# Tuning a nanobody against an ASCH domain-containing protein

Target, an ASCH domain-containing protein from Bdellovibrionales: MKIGLYLDQVAMHILNRGIFVSCEPVDRIESAQPGLVDERLSEVGMVYLVCDTEKEIQGKAKLTDAFITTYGDPDPIMLEHMGFKDKPERFKTEYAGLFKHQFPEDPLMDETELFVCIYEPVKDS

Starting nanobody: QVQLQESGGGLVQAGGSLRLSCAASGNGISIDNIGWYRQAPGKEREFVAAIYDDGDIYYADSVKGRFTISRDNAKNTVYLQMNSLKPEDTAVYYCASLSLLYWGQGTQVTVSS

Predicted complex (target, then binder):
């Protein structure tokens, strides 16, 4: 079991509903922490200790899938879990707005790679 | 540029009501999966209510029976109707996209005794 899934209250709420999906540009992840994409890809099936932003332990989550998709042709499984089932244009519009807000100097292109991780809560019973 | 924009905050007496609005500003922003959160001074942001695209609705225990979340798809807006307000409801209220995990700008709600 690994420590290192730090979630704010929004992400925690989504995880506790049954699934949490992260979707971040590959280049931004690799600029911040080189090698993290490859590391996470190798960790599919691993369980993480989930901590909030105050570093209090909140539970456990399993990384059930990880993959790379593109902004221009987003993966249908990612879309479904994020609430955009059969709505790729809505995803692209919302993501473009978020991307422009977060990275105003960077272009968003159809070939821009997005790293997707899918987590499910783990309940000990 | 592209944002969720909250409005409807203000000063209200205890026992009163306010309706907050969360509108998508900009091109094509979806309100299919929206949550309301609040942050009182010196406290962390806490969950208030959420509405999902399948119609599921959730409330924090502290607001159940007093607050109602709803969506008007024609106006691309989510509302939070807040009744029976208490001084402890005083906070900045944020709406958030639960699909892409981003926040609006926030609107101040102040409930006086």
């Amino acid at each position: 079991m690994k420590i290192g899934l730090y979630l704010d209250q929004v992400a925690m709420h989504i995880l506790n509903r049954g699934i949490f999906v992260s979707c971040e540009p590959v280049d931004r992840i690799e600029s911040a922490q080189p090698g993290l994409v490859d590391e996470r890809l190798s960790e599919v099936g691993m369980v993480y200790l989930v901590c909030d932003t105050e570093k209090e332990i909140q539970g456990k989550a399993k990384l059930t899938d990880a993959f790379i998709t593109t902004y221009g042709d987003p993966d249908p499984i990612m879309l479904e879990h994020m609430g955009f089932k059969d709505k790729p244009e809505r995803f692209k519009t919302e993501y473009a707005g978020l991307f422009k807000h977060q990275f105003p100097e960077d272009p968003l292109m159809d070939e821009t790679e997005l790293f997707v991780c899918i987590y499910e809560p783990v309940k000990d019973s | 540029q592209v944002q969720l924009q909250e409005s409807g905050g203000g000063l209200v007496q205890a026992g009163g009501s306010l309706r907050l609005s969360c509108a998508a500003s900009g091109n094509g922003i979806s309100i299919d999966n929206i949550g309301w959160y609040r942050q009182a001074p010196g406290k962390e942001r806490e969950f208030v209510a959420a509405i999902y695209d399948d119609g599921d609705i959730y409330y924090a225990d502290s607001v159940k029976g007093r607050f109602t979340i709803s969506r008007d798809n024609a106006k691309n807006t989510v509302y939070l109707q807040m009744n029976s307000l208490k001084p402890e409801d005083t906070a900045v209220y944020y709406c958030a996209s639960l699909s892409l995990l981003y926040w609006g700008q926030g609107t101040q709600v102040t409930v006086s005794s």

The site was largely helical. In the starting model, the binder's CDR2 faced target His13 and Arg17, while CDR1 lay near target Glu94. CDR3 covered a hydrophobic surface that included target Ile14, Phe20, Phe91 and Leu98, and the framework leaned on target Gln9 and Val10.

Nobody measured affinities here: the structures and binding outcomes are all predictions. Numbering runs sequentially along each chain, not by an antibody scheme.

## Step 1: L98Y and Y102F

Binder Leu98 rested against target Ile14, and binder Tyr102 against the target's own Leu98. With L98Y and Y102F in place, predicted binding was far weaker than for the starting design, which remained the current lead.

The variant could not be placed reliably. Tyrosine may have been too bulky beside target Ile14, though the hydroxyl lost at binder position 102 could also have mattered.

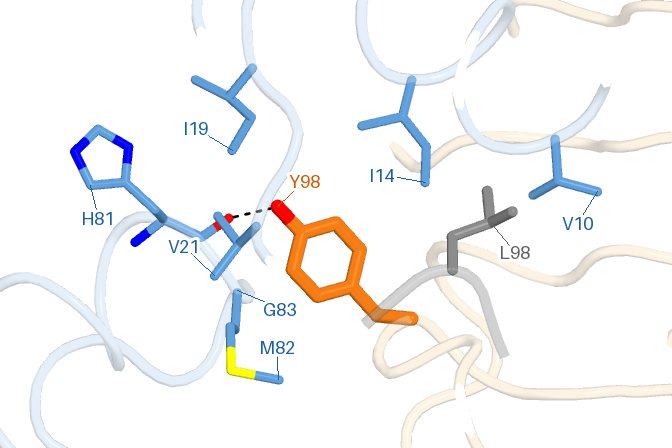
L98Y near target Val10, Ile14 and Met82, with the old side chain gray, the new one orange and target residues blue. In every panel, a dashed line is a polar contact in that particular model; only those that persist from model to model count as bonds in the text.

## Step 2: Y52G and D53N

In CDR2, Tyr52 hydrogen-bonded to target His13 and lay against target Arg17, while Asp53 only grazed target Gly83. Carrying Y52G and D53N, the nanobody was predicted to be a far weaker binder than the current lead.

No dependable complex emerged. Trading an aromatic ring for flexible glycine seemed the likelier cause, since the aspartate had made so little contact.

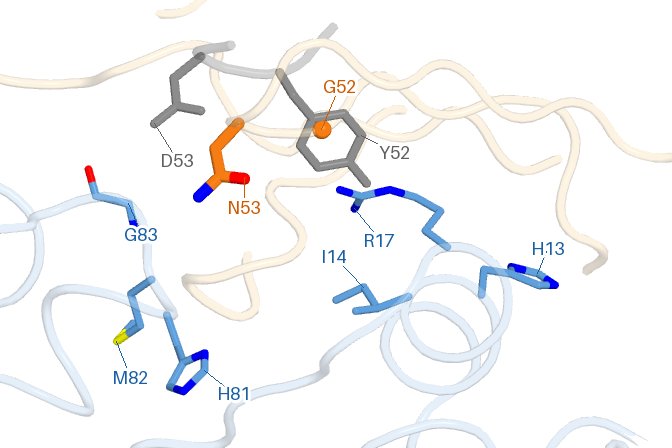
Y52G and D53N beside target His13, Arg17 and Gly83.

## Step 3: Y52F and D56K

Binder Tyr52 had its hydrogen bond to target His13, and binder Asp56 formed a salt bridge with target Arg17. Carrying Y52F and D56K, the binder was expected to bind much worse than the current lead.

Its position on the target was uncertain. Either change could have been responsible: phenylalanine lacks the hydrogen-bonding hydroxyl, and lysine would face an arginine of like charge.

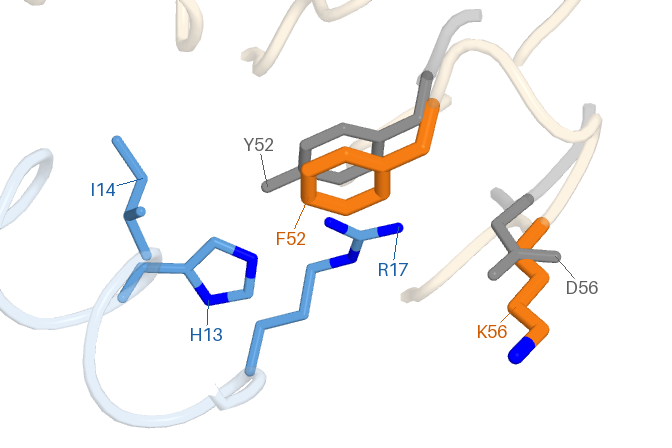
Y52F and D56K with target His13, Ile14 and Arg17.

## Step 4: A96F and L100N

In CDR3, Ala96 brushed target Val10, and Leu100 nestled among target Phe84, Phe91, Glu94 and Tyr95. The binder bearing A96F and L100N was computed to engage the target far less tightly than the current lead did.

New contacts could not be assigned. Polar asparagine probably suited the aromatic pocket poorly, and phenylalanine may have crowded target Val10.

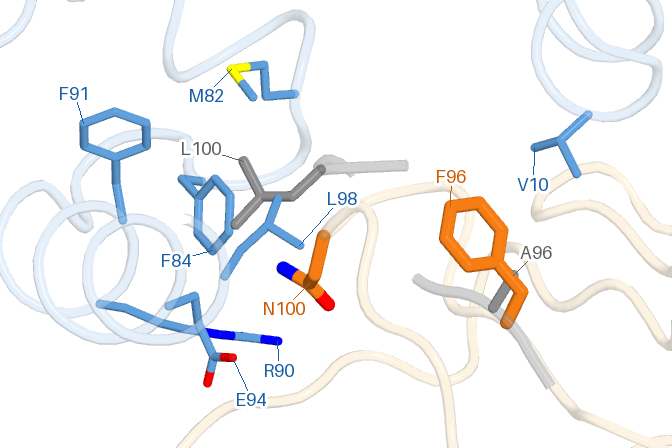
L100N and A96F near target Val10, Phe84, Phe91 and Glu94.

## Step 5: D32N and L98K

Let's talk about D32N and L98K. Asp32 in CDR1 had paired with target Lys87, and Leu98 in CDR3 had covered target Ile14. Together the changes badly hurt predicted binding.

The model gave no trustworthy arrangement. Plausibly, neutralizing the aspartate cost a salt bridge, while lysine brought a charge onto a hydrophobic surface.

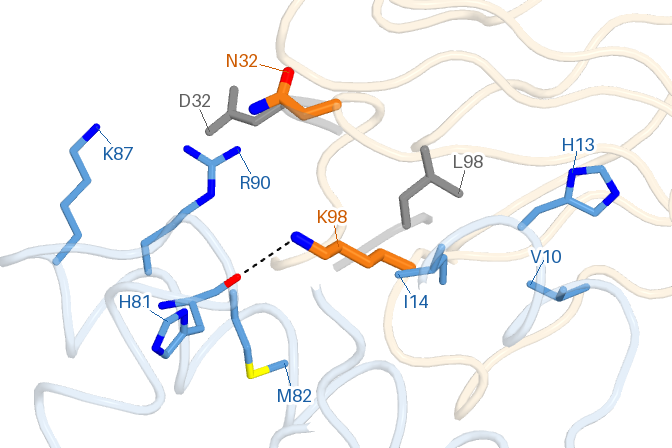
L98K and D32N near target Ile14, Lys87 and Arg90.

## Step 6: G28A and A96G

Gly28 in CDR1 scarcely reached target Thr93 and Glu94, and binder Ala96 made only glancing contact with target Val10. With G28A and A96G in place, modelled binding was stronger than for the current lead, and both were carried forward.

Binder Ala28 made a backbone hydrogen bond to target Arg90, while Gly96 had no steady contact. Binder Glu46 and Phe47 replaced Tyr37 against target Gln9, binder Ala50 met target His13, and binder Glu44 no longer sat close to the like-charged target Asp52. The gain may have come from this resettling, with neither change separable from the other.

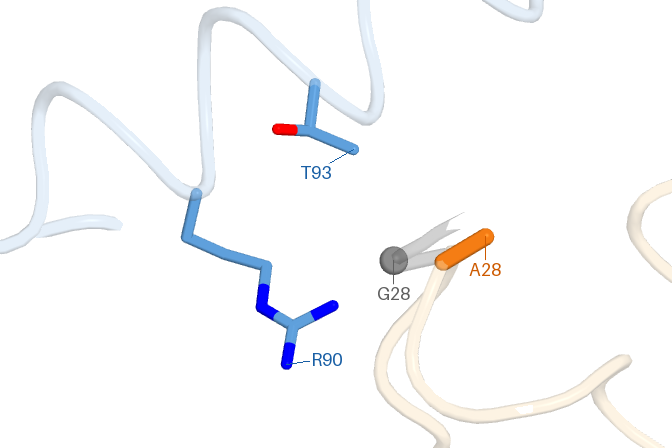
G28A beside target Arg90 and Thr93.

## Step 7: L100P and L101Y

Binder Leu100 occupied the pocket around target Phe91, and its neighbor Leu101 touched target Ile14 and Phe20. With L100P and L101Y, the prediction was for a much weaker binder than the current lead.

No clear binding mode appeared. Proline could have distorted CDR3 while leaving the pocket underfilled, and tyrosine may not have fitted beside target Phe20.

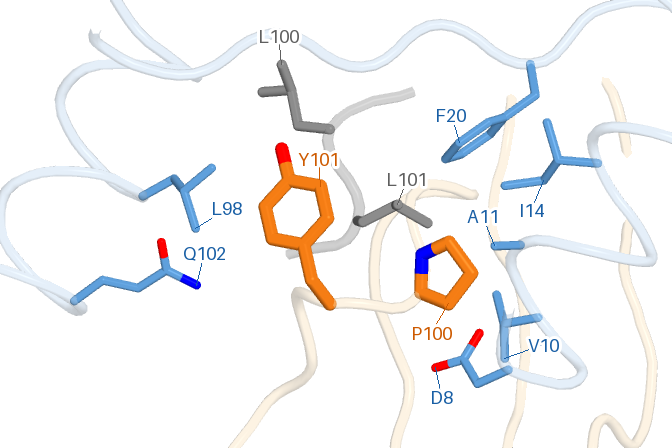
L100P and L101Y laid onto the earlier design's pose, near target Ile14, Phe20 and Leu98.

## Step 8: I29F and D54P

Ile29 in CDR1 leaned on target Glu94, and Asp54 in CDR2 formed a salt bridge with target Arg17. Carrying I29F and D54P, the binder was predicted to bind far worse than the current lead.

The geometry was too uncertain to read. Proline removed a charge and restricted the backbone, either of which might have mattered, as might the larger ring in CDR1.

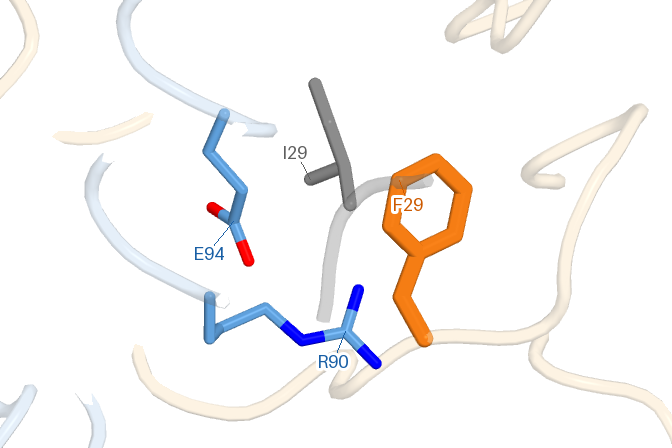
I29F laid onto the earlier design's pose, beside target Arg90 and Glu94.

## Step 9: Y52F and D54L

Binder Tyr52 and Asp54 both contacted target Arg17, with the tyrosine also bonding to target His13. The binder bearing Y52F and D54L was expected to hold the target much less tightly than the current lead did.

It found no convincing placement. Both replacements were nonpolar, suggesting that hydrophobic bulk could not stand in for the polar interactions here.

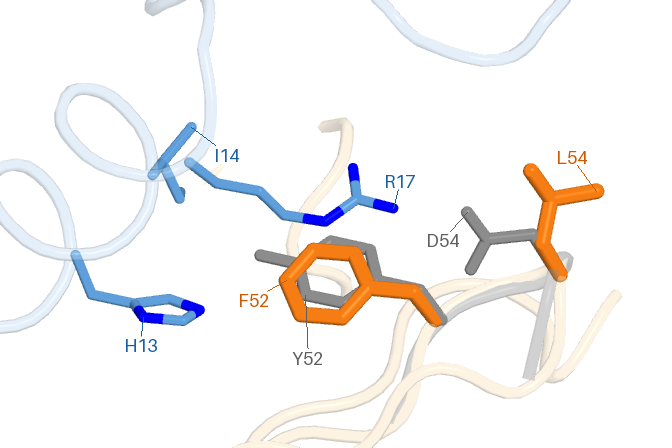
Y52F and D54L laid onto the earlier design's pose, with target His13, Ile14 and Arg17.

## Step 10: A28E and S30D

Next came A28E and S30D in CDR1. The Ala28 backbone had bonded to target Arg90, and binder Ser30 had hydrogen-bonded to target Glu94 through backbone and side chain. The pair helped predicted binding, and this design became the current lead.

Those hydrogen bonds disappeared: Glu28 just skimmed target Thr93, and Asp30 target Arg90 and Glu94. Binder Asp32, however, gained a salt bridge with target Arg90. A more acidic loop may have suited that arginine, but the contacts explained the gain only partly.

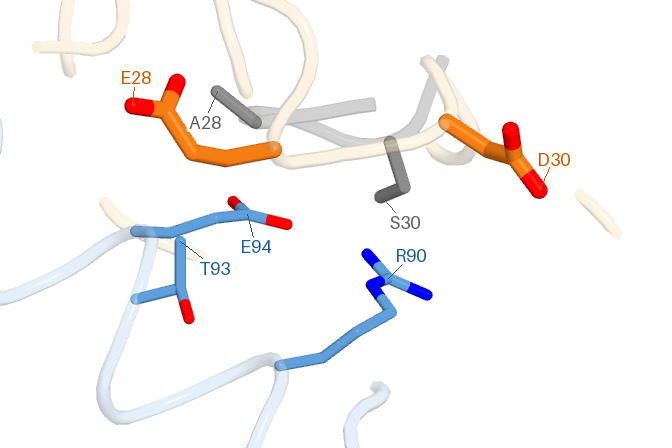
S30D and A28E near target Arg90, Thr93 and Glu94.

## Step 11: D30S and S99I

Binder Asp30 lay loosely by target Arg90 and Glu94. Ser99 in CDR3 hydrogen-bonded to the backbone of target Met82 and touched target Phe84. With D30S and S99I in place, computed binding was stronger than for the current lead, so both were kept.

The restored Ser30 stayed peripheral, while Ile99 packed against target Met82. Binder Asp32 lost its bridge to target Arg90, and binder Leu100 its contact with target Phe84. Hydrophobic packing on methionine may have outweighed the losses, although S99I was never tested alone.

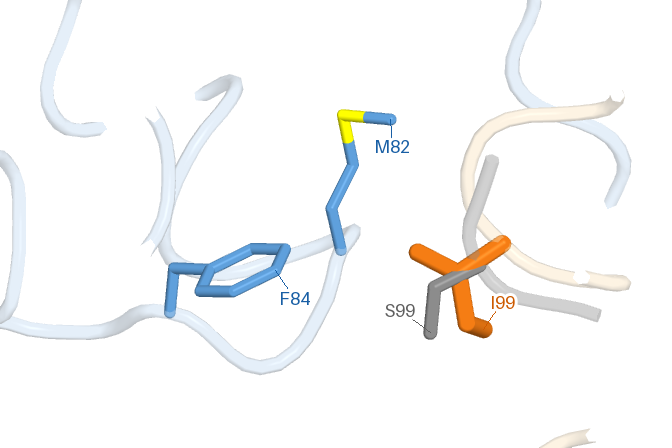
S99I beside target Met82 and Phe84.

## Step 12: I29V and L101G

Binder Ile29 now lay against target Glu94 and Leu98, and binder Leu101 against target Phe20. Carrying I29V and L101G, the nanobody was modelled as a far weaker binder than the current lead.

Val29 hardly reached target Glu94, and Gly101 only grazed target Leu98. Binder Leu100 regained target Phe84, but framework Gln3 and Leu4 let go of target His101 and Leu98, respectively. Shrinking both side chains probably loosened the surrounding packing.

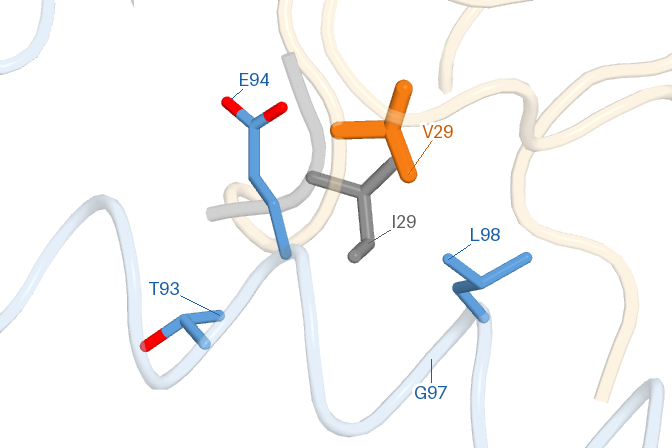
I29V near target Glu94, Gly97 and Leu98.

## Step 13: Y52E and Y102Q

Binder Tyr52 still held target His13 and Arg17. By now, binder Tyr102 hydrogen-bonded to target Tyr95 and sat among target Leu98, Phe99, Gln102 and Phe103. The binder bearing Y52E and Y102Q was predicted to engage far less tightly than the current lead did.

No reliable complex was obtained. Flexible polar side chains presumably could not replace the well-packed rings.

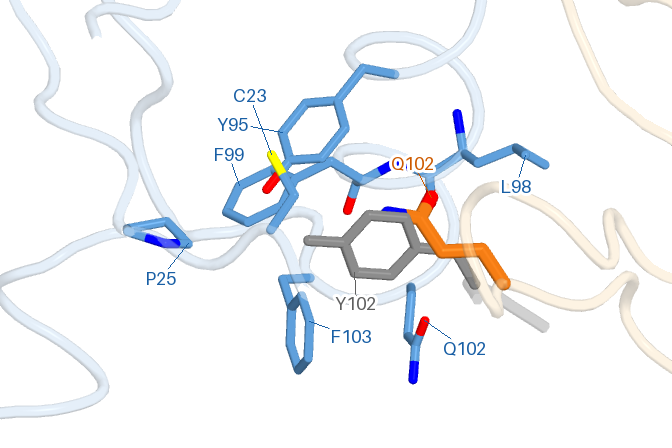
Y102Q among target Tyr95, Leu98, Phe99, Gln102 and Phe103.

## Step 14: D56N and L101I

Binder Asp56 was paired with target Arg17, and binder Leu101 rested on target Phe20. Carrying D56N and L101I, the binder was computed to bind much worse than the current lead.

Ile101 kept target Phe20 and added Ile14, but Asn56 only brushed target Arg17. Framework Gln3 and Leu4 again lost target His101 and Leu98. The missing salt bridge was a likely contributor, though isoleucine's branching might also have shifted the binder.

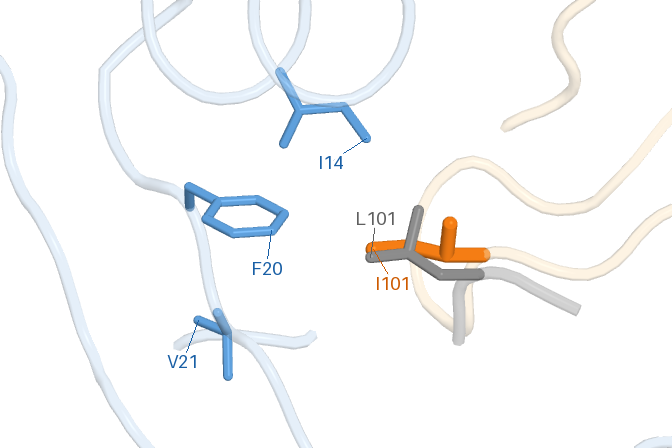
L101I beside target Ile14, Phe20 and Val21.

## Step 15: Y52M and L101E

Now for Y52M and L101E, which replaced the binder's ring at target His13 and Arg17 and its leucine at target Phe20. They sharply reduced predicted binding.

The variant had no well-defined position. Methionine could not reproduce the tyrosine's hydroxyl bond, and burying glutamate against phenylalanine was probably costly.

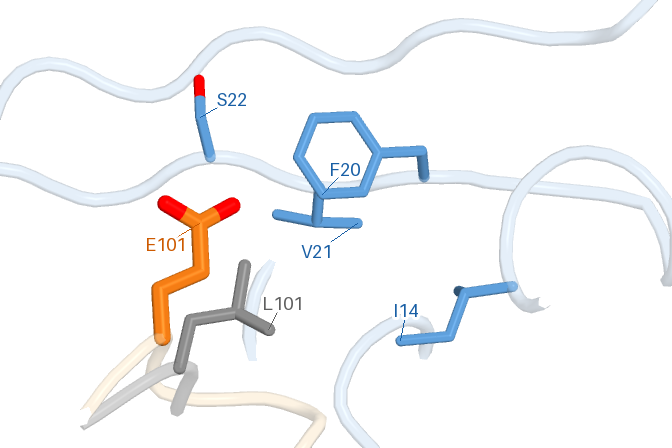
L101E near target Ile14, Phe20 and Ser22.

## Step 16: L98F and I99L

In CDR3, Leu98 contacted target Ile14, and Ile99 contacted target Met82. With L98F and I99L in place, expected binding was far weaker than for the current lead.

There were no dependable contacts to explain this. Both positions stayed hydrophobic, so side-chain size or shape may have been the problem.

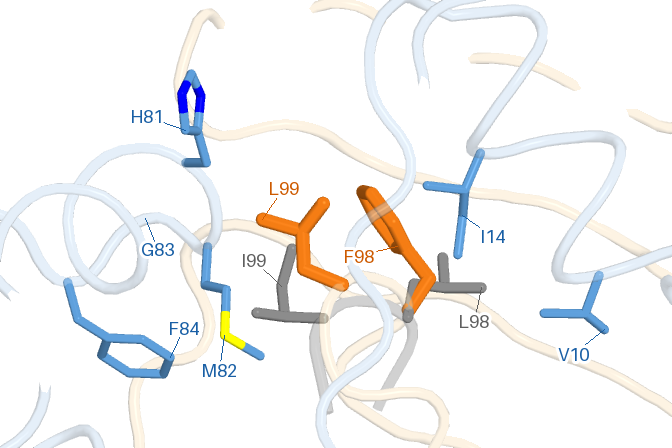
I99L and L98F near target Ile14, Met82 and Phe84.

## Step 17: I29V and S30F

Binder Ile29 touched target Glu94 and Leu98, while binder Ser30 scarcely met target Arg90 and Glu94. Carrying I29V and S30F, the nanobody was predicted to be a weaker binder than the current lead.

Val29 retained only target Leu98, and Phe30 settled against target Arg90 and Glu94. The drop was milder than in step 12, which shared I29V, suggesting that L101G had done extra harm there or that Phe30 partly compensated here.

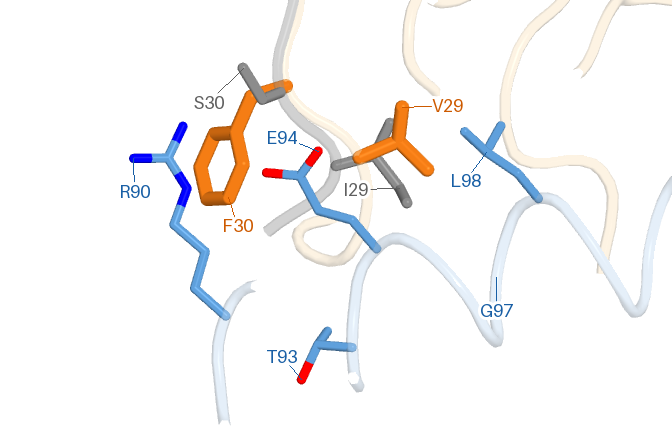
I29V and S30F beside target Arg90, Glu94 and Leu98.

## Step 18: D56S and L98S

Binder Asp56 bridged to target Arg17, and binder Leu98 covered target Ile14. The binder bearing D56S and L98S was modelled as engaging the target far less tightly than the current lead did.

Its placement was unresolved. Serine probably supplied neither the charge for the first contact nor the hydrophobic surface for the second.

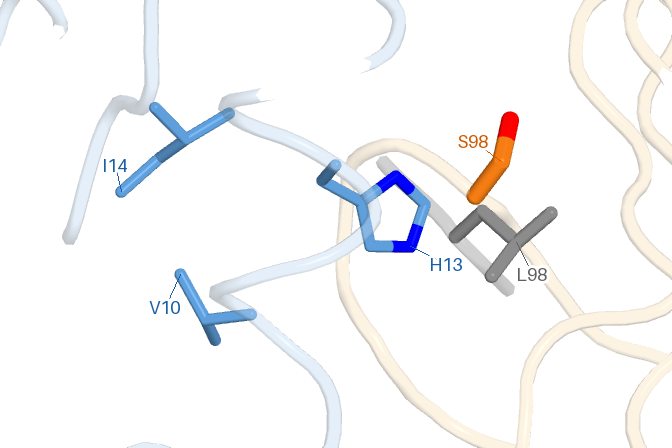
L98S near target Val10, His13 and Ile14.

## The final design and the target's preferences

The best design came from step 11. It differed from the start by G28E, A96G and S99I, and its predicted binding was far stronger.

Final nanobody: QVQLQESGGGLVQAGGSLRLSCAASGNEISIDNIGWYRQAPGKEREFVAAIYDDGDIYYADSVKGRFTISRDNAKNTVYLQMNSLKPEDTAVYYCGSLILLYWGQGTQVTVSS

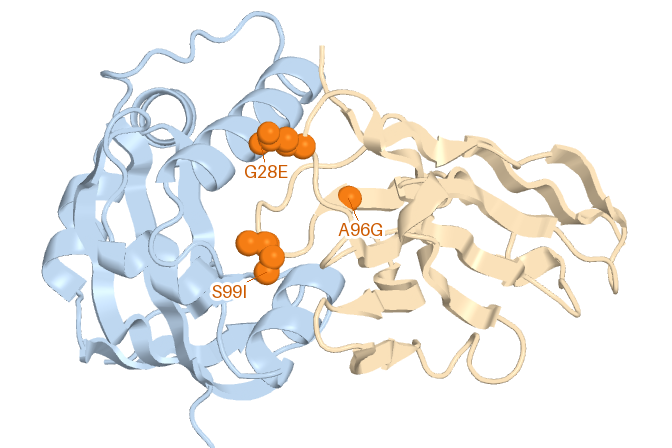
The whole final complex, with the target pale blue, the binder pale orange and side chains that differ from the start as orange spheres.

Changes always came in pairs, so preferences at single positions are inferences. In CDR2, the predictions favored Tyr52, with ring and hydroxyl at target His13, and acidic Asp54 and Asp56 around target Arg17.

In CDR3, they favored closely fitted aliphatic side chains: Leu98 on target Ile14, Ile99 on target Met82, Leu100 by target Phe91 and Tyr95, and Leu101 on target Phe20. Binder Tyr102 added aromatic packing and a hydrogen bond to target Tyr95, and a tiny residue suited binder position 96.

In CDR1, positions 28 and 30 accepted some variation, while Ile29 was best left alone. The framework contributed too, with Phe47 against target Gln9, Val10 and His13, and Gln3 at target His101.

The predictions argued against removing the acids facing target Arg17, replacing binder Tyr52 or Tyr102, and swapping the CDR3 leucines for polar, charged, aromatic or much smaller residues.